A phenylalanine on one of the target's strands marked this site, which also took in neighbouring helices and loops. The target was an SCP domain-containing protein from Niastella, possibly a single domain of it, and the binder was a 76-residue minibinder.

Target sequence: MNDYRRKKGLPALSMNASINAEAQRHSENMAARRTSFSHNGFQGRIKRISSSLNGGIENAAENVAMGSTSAQDVVNGWLTSSMHKRNIEGHYNLTGIGVAADKKGVLYFTQIFVAN

Starting binder: QLELYFKVDAENVSPKTIVALAREFMEILTLEADTLSREQLRRKLQRVADKLLPGKNATVRVREGGFEFVLIPRAV

This is the structural model for those sequences.
């Protein structure tokens, strides 16, 4: 099934160290309350990623999510909308993931997708 | 569309370990959900759980819409 997408010419998605670093920084900033749970600063992140890749970013997207790790019956529903968005549009080739926990055990996720 | 659910009683698991689990699970689901079967994905997620939580009763299960990570509560 998933090889079908590759055979149809959709780019393979791979992790990128610069994108990982930016996604991780944003997750850490949200967890530390240095920024809100939001896309605040997204253009700056993409600008720095573009510099690391010597320019040439054609498109970029970002998803954020949060969830708890407390001892309750916590359903940390992983928000997978970014994977469906990628499937629908089919054009990103690079990605990065950040995950951080705050002092209360709440997880903050950032995923960035780039087409270059 | 693949979702990952955590049902965790985390009193005996550090936040750093949970973050590492979440990151590794996300990487696998991001990179390989389009190429592997659900059972192949479950096995890879289970291996990560076994690696990061040796000796714990942690289980990855297939569920409708994705996967469920369950860390069994400590014995009373």
């Amino acid at each position: 099934m998933n090889d079908y997408r590759r055979k149809k010419g959709l780019p393979a998605l791979s992790m990128n160290a610069s994108i990982n670093a930016e996604a991780q920084r944003h997750s850490e900033n949200m967890a530390a309350r240095r920024t809100s749970f939001s896309h605040n600063g997204f253009q700056g992140r993409i600008k720095r990623i573009s510099s690391s890749l010597n320019g040439g970013i054609e498109n970029a997207a970002e998803n954020v999510a949060m969830g708890s790790t407390s001892a309750q019956d916590v359903v940390n529903g992983w928000l997978t909308s970014s994977m469906h968005k990628r499937n629908i549009e089919g054009h990103y080739n690079l990605t990065g993931i950040g995950v951080a926990a705050d002092k209360k055990g709440v997880l903050y996720f950032t995923q960035i997708f780039v087409a270059n | 569309q693949l979702e990952l659910y955590f049902k965790v009683d985390a009193e005996n698991v550090s936040p750093k370990t949970i973050v590492a689990l979440a990151r590794e699970f996300m990487e696998i689901l991001t990179l390989e959900a389009d190429t592997l079967s659900r059972e192949q994905l479950r096995r890879k997620l289970q291996r990560v759980a076994d690696k990061l939580l040796p000796g714990k009763n942690a289980t990855v299960r297939v569920r409708e819409g994705g996967f469920e990570f369950v860390l069994i509560p400590r014995a009373v």

All structures and binding changes here were predicted by a computational model, and none was observed experimentally.

At the start, the binder's first strand and the loop before it ran along target residues Val75 to Thr80. Its first helix lay across the target's strands, reaching Ile97, Val99 to Ala101, Phe109 and Gln111. In each round, a script made substitutions in the template, meaning the best binder so far.

## Round 1: positions 2 and 26

Leu2 to Val with Met26 to Phe gave what was likely a much poorer binder than the template. Leu2, in the opening loop, had made a backbone hydrogen bond to target Thr80, and Met26, in the first helix, had rested on target Trp78 and Ile97. The variant had no reliable pose. A rigid ring may have fitted badly where flexible methionine had lain, but the substitutions were not tested separately.

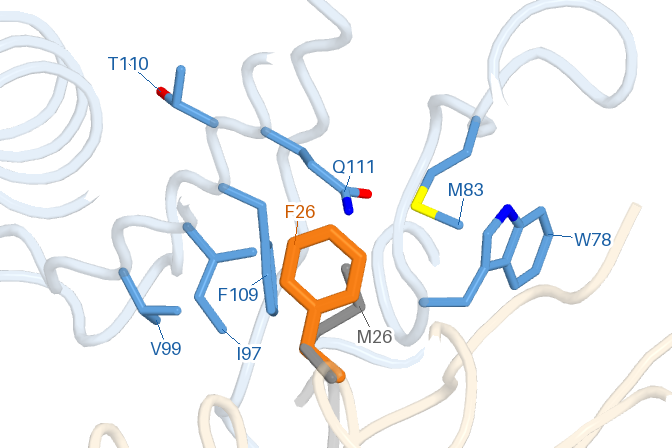
Met26 to Phe near Trp78, Ile97 and Phe109, with the old side chain gray, the new one orange and target residues blue. These views use one predicted model apiece and draw its polar contacts as dashes; some don't hold up in repeat predictions, and the text doesn't count them.

## Round 2: positions 19 and 34

Val19 to Leu with Asp34 to Gly was predicted to weaken binding sharply. Val19, in the first helix, had sat against target Val99, Ala100 and Ala101, while loop residue Asp34 had only grazed the target's N-terminus. The model could not place this variant with confidence. Leucine's extra length or glycine's flexibility could have contributed, and the template was kept.

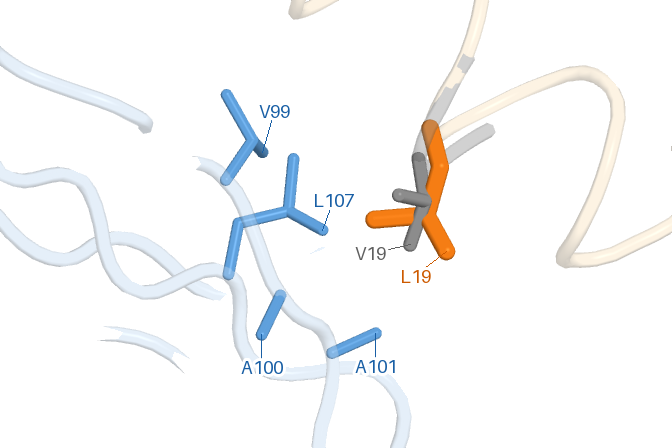
Val19 to Leu beside target Val99, Ala100, Ala101 and Leu107.

## Round 3: positions 5, 19 and 22

Grafting Tyr5 to Glu, Val19 to Tyr and Ala22 to Lys onto the template greatly loosened its predicted grip. Strand residue Tyr5 had covered target Val75, and helix residue Ala22 had met target Phe109. No dependable pose emerged. Putting charges against these nonpolar partners, and a large ring against target Val99 to Ala101, plausibly spoiled the fit in several places.

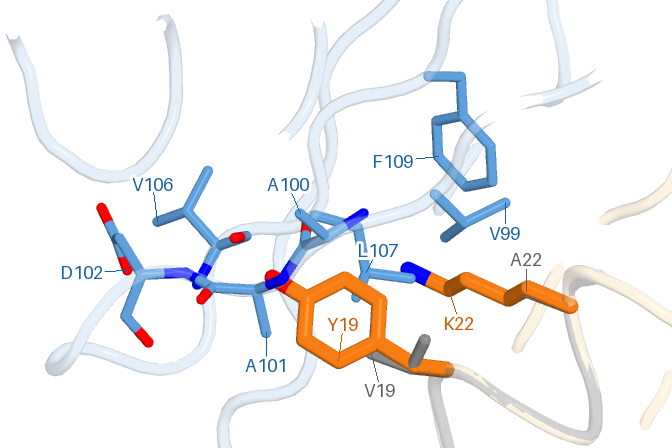
Val19 to Tyr and Ala22 to Lys, laid onto the earlier design's pose, near target Val99, Ala101 and Phe109.

## Round 4: positions 4 and 19

Per the model, Leu4 to Val with Val19 to Met probably impaired recognition of the target severely. Leu4, on the first strand, had leaned on target Trp78, which a shorter valine might not reach. Methionine added length opposite target Val99 to Ala101. With no trustworthy pose, neither explanation could be checked.

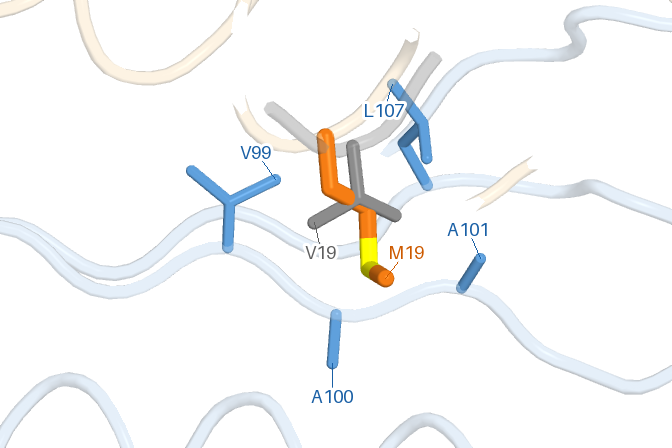
Val19 to Met facing target Val99, Ala100, Ala101 and Leu107.

## Round 5: positions 26, 30 and 35

In silico, the variant with Met26 to Lys, Thr30 to Arg and Thr35 to Ser fell far below the template in affinity. Met26 had supplied nonpolar packing, helix residue Thr30 had hydrogen-bonded to target Gln111, and loop residue Thr35 had brushed target Asn2 and Asp3. The variant's placement was uncertain. Long, charged side chains at 26 and 30 may have been too costly to bury.

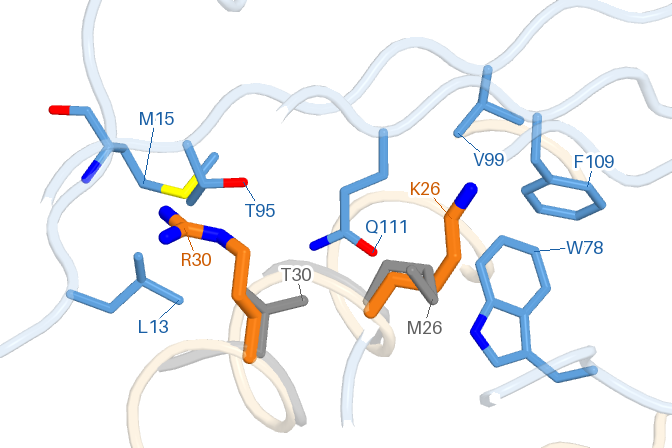
Met26 to Lys and Thr30 to Arg, laid onto the earlier design's pose, near target Trp78, Phe109 and Gln111.

## Round 6: positions 2 and 19

When introduced into the binder, Leu2 to Phe and Val19 to Ile impaired predicted binding. Phe2 kept the backbone hydrogen bond to target Thr80, and Ile19 still met target Val99 to Ala101, but binder Met26 lost contact with target Trp78. The added bulk found no new partners and may have nudged the helix. The starting design remained the template.

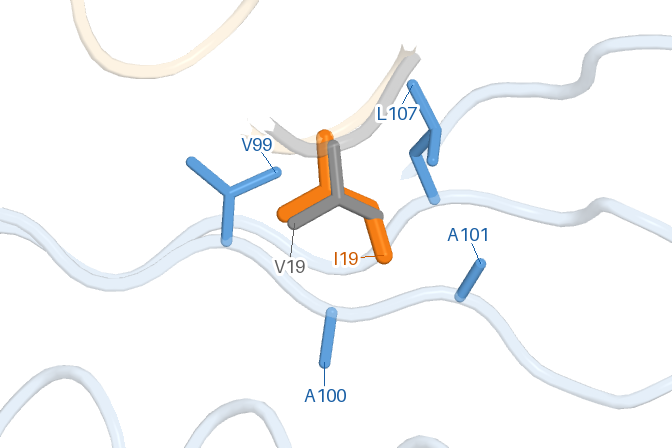
Val19 to Ile against target Val99, Ala100, Ala101 and Leu107.

## Round 7: positions 1, 4 and 19

Gln1 to Glu, Leu4 to Ile and Val19 to Leu made a likely poorer binder than the template. Position 1 stayed at the fringe. Ile4 left target Trp78 to pair backbones with target Ser81, while binder Tyr5 and Phe6 picked up target Trp78 and Leu79.

Leu19 retained valine's partners, so leucine here did not by itself abolish the pose. However, binder Arg23 lost its hydrogen bond to target Asn20, and binder Met26 came off target Trp78. The new strand contacts apparently did not make up for the helix's losses.

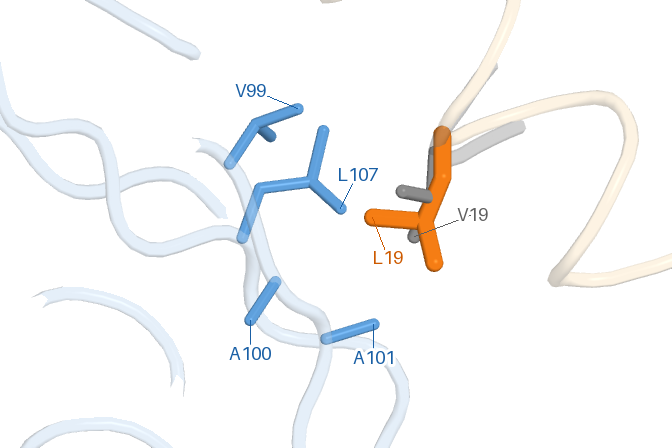
Val19 to Leu next to target Val99, Ala100, Ala101 and Leu107.

## Round 8: positions 3 and 19

Glu3 to Gln with Val19 to Ala was predicted to improve binding, and the variant became the template. Strand position 3 lost its charge and went from skimming target Thr80 to skimming target Gly77 and Leu79. Ala19 kept target Val99 and Ala100 but no longer reached Ala101.

Binder Arg23 traded its hydrogen bonds to target Asn20 and the Ile97 backbone for packing on Ile97, and binder Thr30 gained contact with target Met1. A smaller residue at 19 may have let the helix settle better, although Gln3 could share the credit.

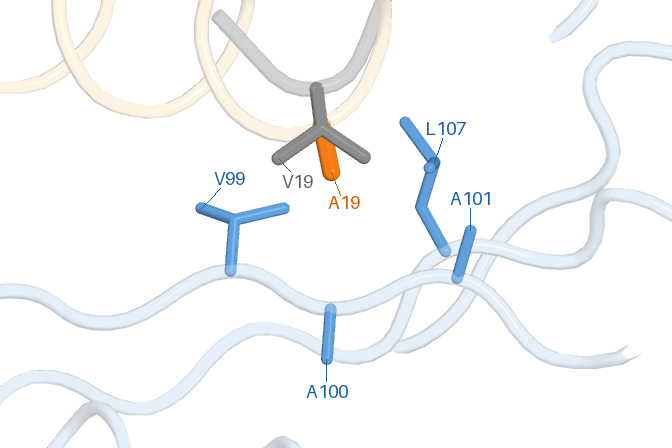
Val19 to Ala opposite target Val99, Ala100, Ala101 and Leu107.

## Round 9: positions 6 and 18

Grafting Phe6 to Leu and Ile18 to Val onto the template loosened its modelled grip. In this template, strand residue Phe6 had both packed and paired backbones with target Val75, whereas Leu6 met only target Gln72. In the helix, Ile18 had rested on target Thr69, which Val18 scarcely reached. Binder Thr30 also lost its hydrogen bond to target Gln111. The smaller side chains seemed to leave this nonpolar region underfilled.

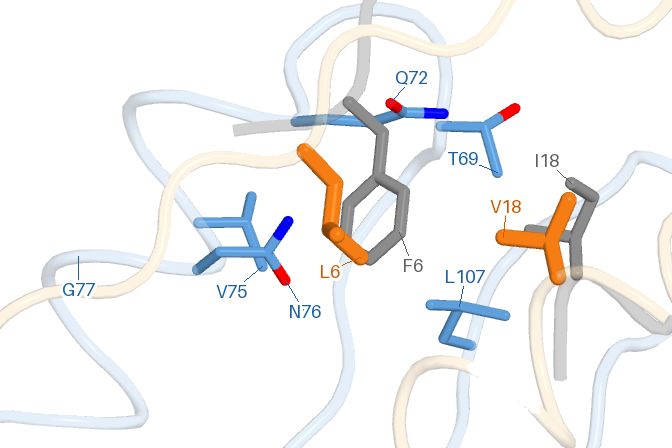
Phe6 to Leu and Ile18 to Val near target Thr69, Gln72, Val75 and Leu107.

## Round 10: positions 9 and 27

Per the model, Asp9 to Lys with Glu27 to Arg probably impaired recognition. Loop position 9 lost its contact with target Ala71. In the helix, Arg27 kept glutamate's partner, target Met15, added target Asn20 and Ile97, and hydrogen-bonded to the Ile97 backbone.

The pose shifted, bringing binder Leu4 to target Val75 and Asn76 and binder Tyr5 to target Gln72, while the bond between binder Thr30 and target Gln111 disappeared. The charge reversals may have gained contacts at the expense of a better seating.

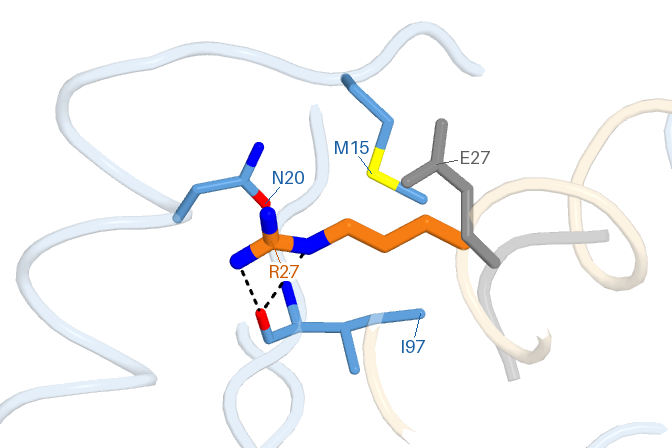
Glu27 to Arg with target Met15, Asn20 and Ile97.

## Round 11: positions 12, 20 and 45

In silico, affinity improved over the template with Asn12 to Asp, Ala20 to Arg and Leu45 to Met, so all were carried forward. The positions lay in a loop, the first helix and the second helix, respectively. None touched the target steadily before or after, so contacts did not explain the gain. An effect on the binder's own fold was possible.

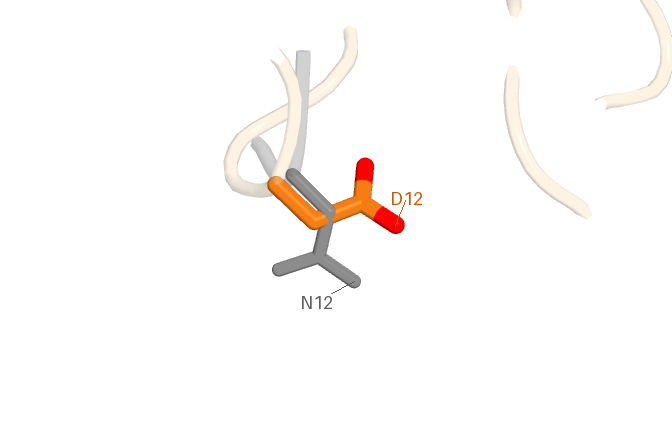
Asn12 to Asp, with no target residue close enough to draw.

## Round 12: positions 2, 7 and 19

When introduced into the template, Leu2 to Ser, Lys7 to Gln and Ala19 to Val impaired predicted binding. Position 2 lost its faint contact with target Gly77, and strand position 7 let go of target Gln72. Val19 regained target Ala101, and binder Arg23 went from packing on target Ile97 to bonding with its backbone. Binder Tyr5 left target Val74. The result fitted a preference for alanine at 19, though the strand's losses could also account for it.

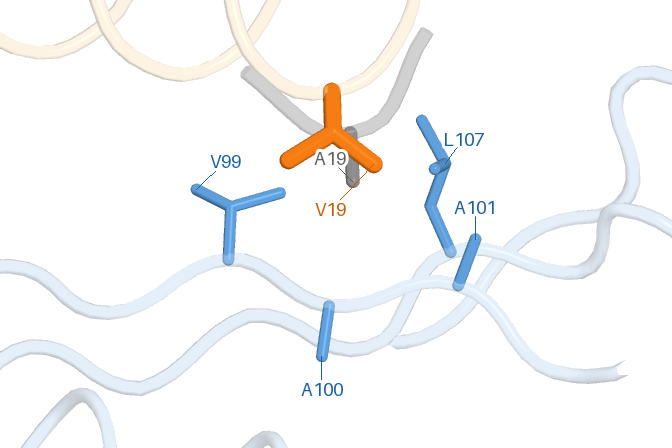
Ala19 to Val beside target Val99, Ala100, Ala101 and Leu107.

## Round 13: positions 2 and 31

Leu2 to Met with Leu31 to Arg yielded a likely poorer binder than the template. Met2 remained peripheral, grazing target Gly77 and Trp78. Arg31, in the first helix, lay on target Met15 as leucine had, but neighbouring binder Thr30 lost its hydrogen bond to target Gln111. A charged group beside that nonpolar partner may have unsettled this end of the helix.

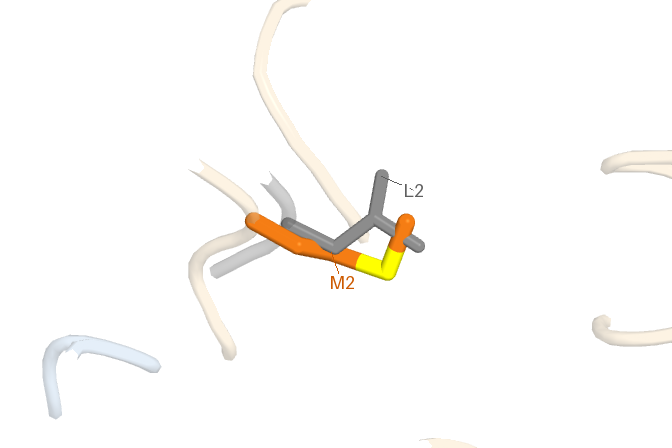
Leu2 to Met, with no target residue near enough to show.

## Round 14: positions 18 and 45

Ile18 to Ala with Met45 to Leu was predicted to weaken binding. Position 18 only brushed target Thr69 and Leu107 in either form, and position 45 stayed off the interface. Even so, binder Tyr5 lost target Val74 and binder Ala22 lost target Phe109. Isoleucine may have braced the nearby packing, but this substitution came with the reversal of one made in round 11.

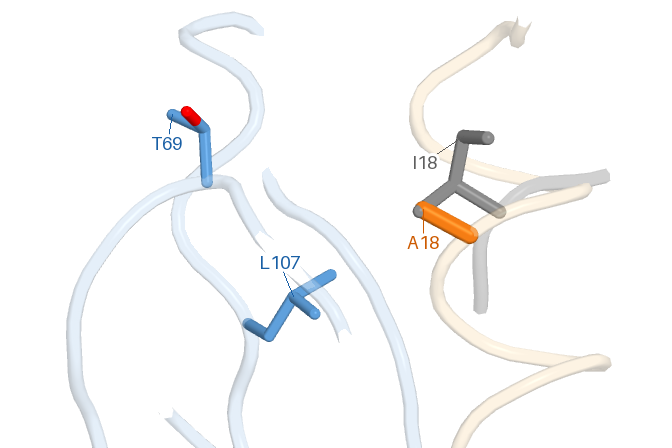
Ile18 to Ala near target Thr69 and Leu107.

## Round 15: positions 2, 6 and 30

Grafting Leu2 to Ala, Phe6 to Leu and Thr30 to Ile onto the template loosened its computed grip. Ala2 remained marginal. Leu6 exchanged phenylalanine's packing on target Thr69 and Val75 for a backbone hydrogen bond to target Asn76. Lacking a hydroxyl, Ile30 gave up the bond to target Gln111, instead meeting target Met1 and Ile97 and making a backbone bond to target Asn2.

The pose moved. Binder Asp34 reached target Asn2, but binder Tyr5, Ala22 and Met26 lost target Val74, Phe109 and Trp78, respectively. Gains at the edge apparently could not replace this central packing.

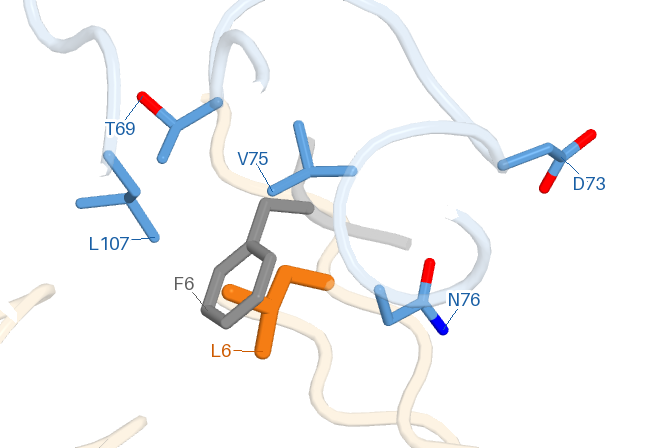
Phe6 to Leu near target Thr69, Val75, Asn76 and Leu107.

## Round 16: positions 1 and 27

Per the model, Gln1 to Asn with Glu27 to Gln probably enhanced recognition, and this variant became the template. Gln1 had rested on target Thr80, whereas the shorter Asn1 lay against target Ser81 and hydrogen-bonded to it. Gln27 kept target Met15 while shedding a charge, and binder Arg23 recovered its bond to the target Ile97 backbone. Either the terminal bond or the neutral side chain beside methionine could have helped.

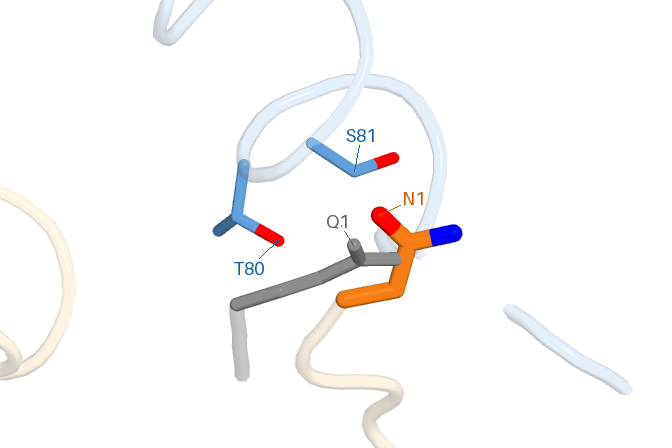
Gln1 to Asn beside target Thr80 and Ser81.

## Round 17: positions 24, 53 and 72

In silico, affinity declined with Glu24 to Asp, Leu53 to Ala and Ile72 to Glu. Neither helix position 24 nor loop positions 53 and 72 had a steady target partner, before or after. Nevertheless, binder Asn1 detached from target Ser81 and binder Phe6 from target Leu107. The effect was presumably indirect, perhaps because aspartate suits helices less well or because the lost nonpolar side chains had supported the fold.

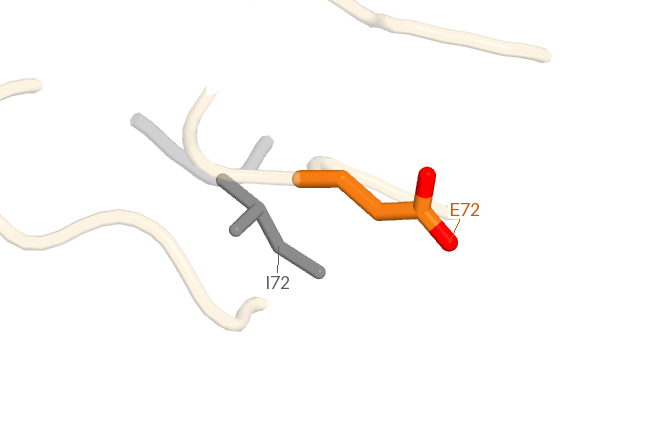
Ile72 to Glu, with no target residue within drawing range.

## The resulting design

The round 16 template was the best overall, with a confidently modelled interface and far better predicted binding than the start. It carried Gln1 to Asn, Glu3 to Gln, Asn12 to Asp, Val19 to Ala, Ala20 to Arg, Glu27 to Gln and Leu45 to Met.

Final binder: NLQLYFKVDAEDVSPKTIARLAREFMQILTLEADTLSREQLRRKMQRVADKLLPGKNATVRVREGGFEFVLIPRAV

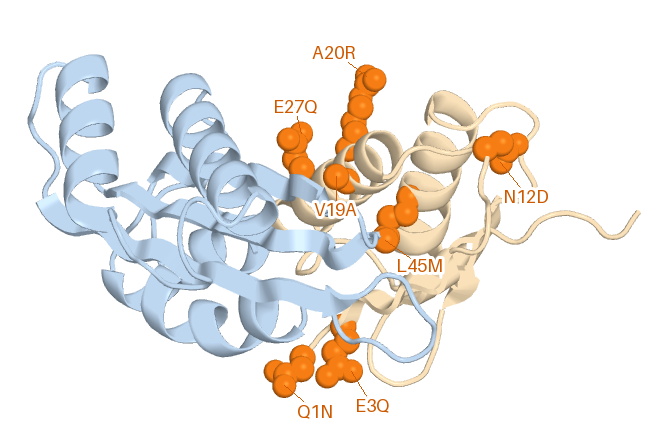
The whole final complex, with the target pale blue, the binder pale orange and side chains that differ from the start as orange spheres.

## What the predictions favored

Substitutions always came in groups, so each preference was an inference. On the binder's first helix, the predictions favored a small residue at 19 against target Val99 and Ala100, alanine at 22 against target Phe109, and flexible, nonpolar Met26 among target Asn76, Leu79, Ile97 and Phe109. Ile18 covered target Leu107, Arg23 bonded to the target Ile97 backbone, and uncharged Gln27 and Leu31 lay on target Met15. Thr30 offered a small polar side chain to target Gln111, a bond missing from several poorer variants.

Along the first strand, they favored backbone pairing of binder Leu4 and Val8 with target Val75 and Thr69. Aromatic Tyr5 lay over target Asp73 and Val74, and Phe6 over target Thr69 and Leu107. Neutral amides at binder positions 1 and 3 met target Ser81 and Gly77, and binder Asp34 held the target's N-terminus.

The changes to avoid, by these predictions, were extra bulk at 19, smaller side chains at 6 and 18, positive charge at 22, 26, 27, 30 or 31, and new peripheral contacts gained by displacing the helix.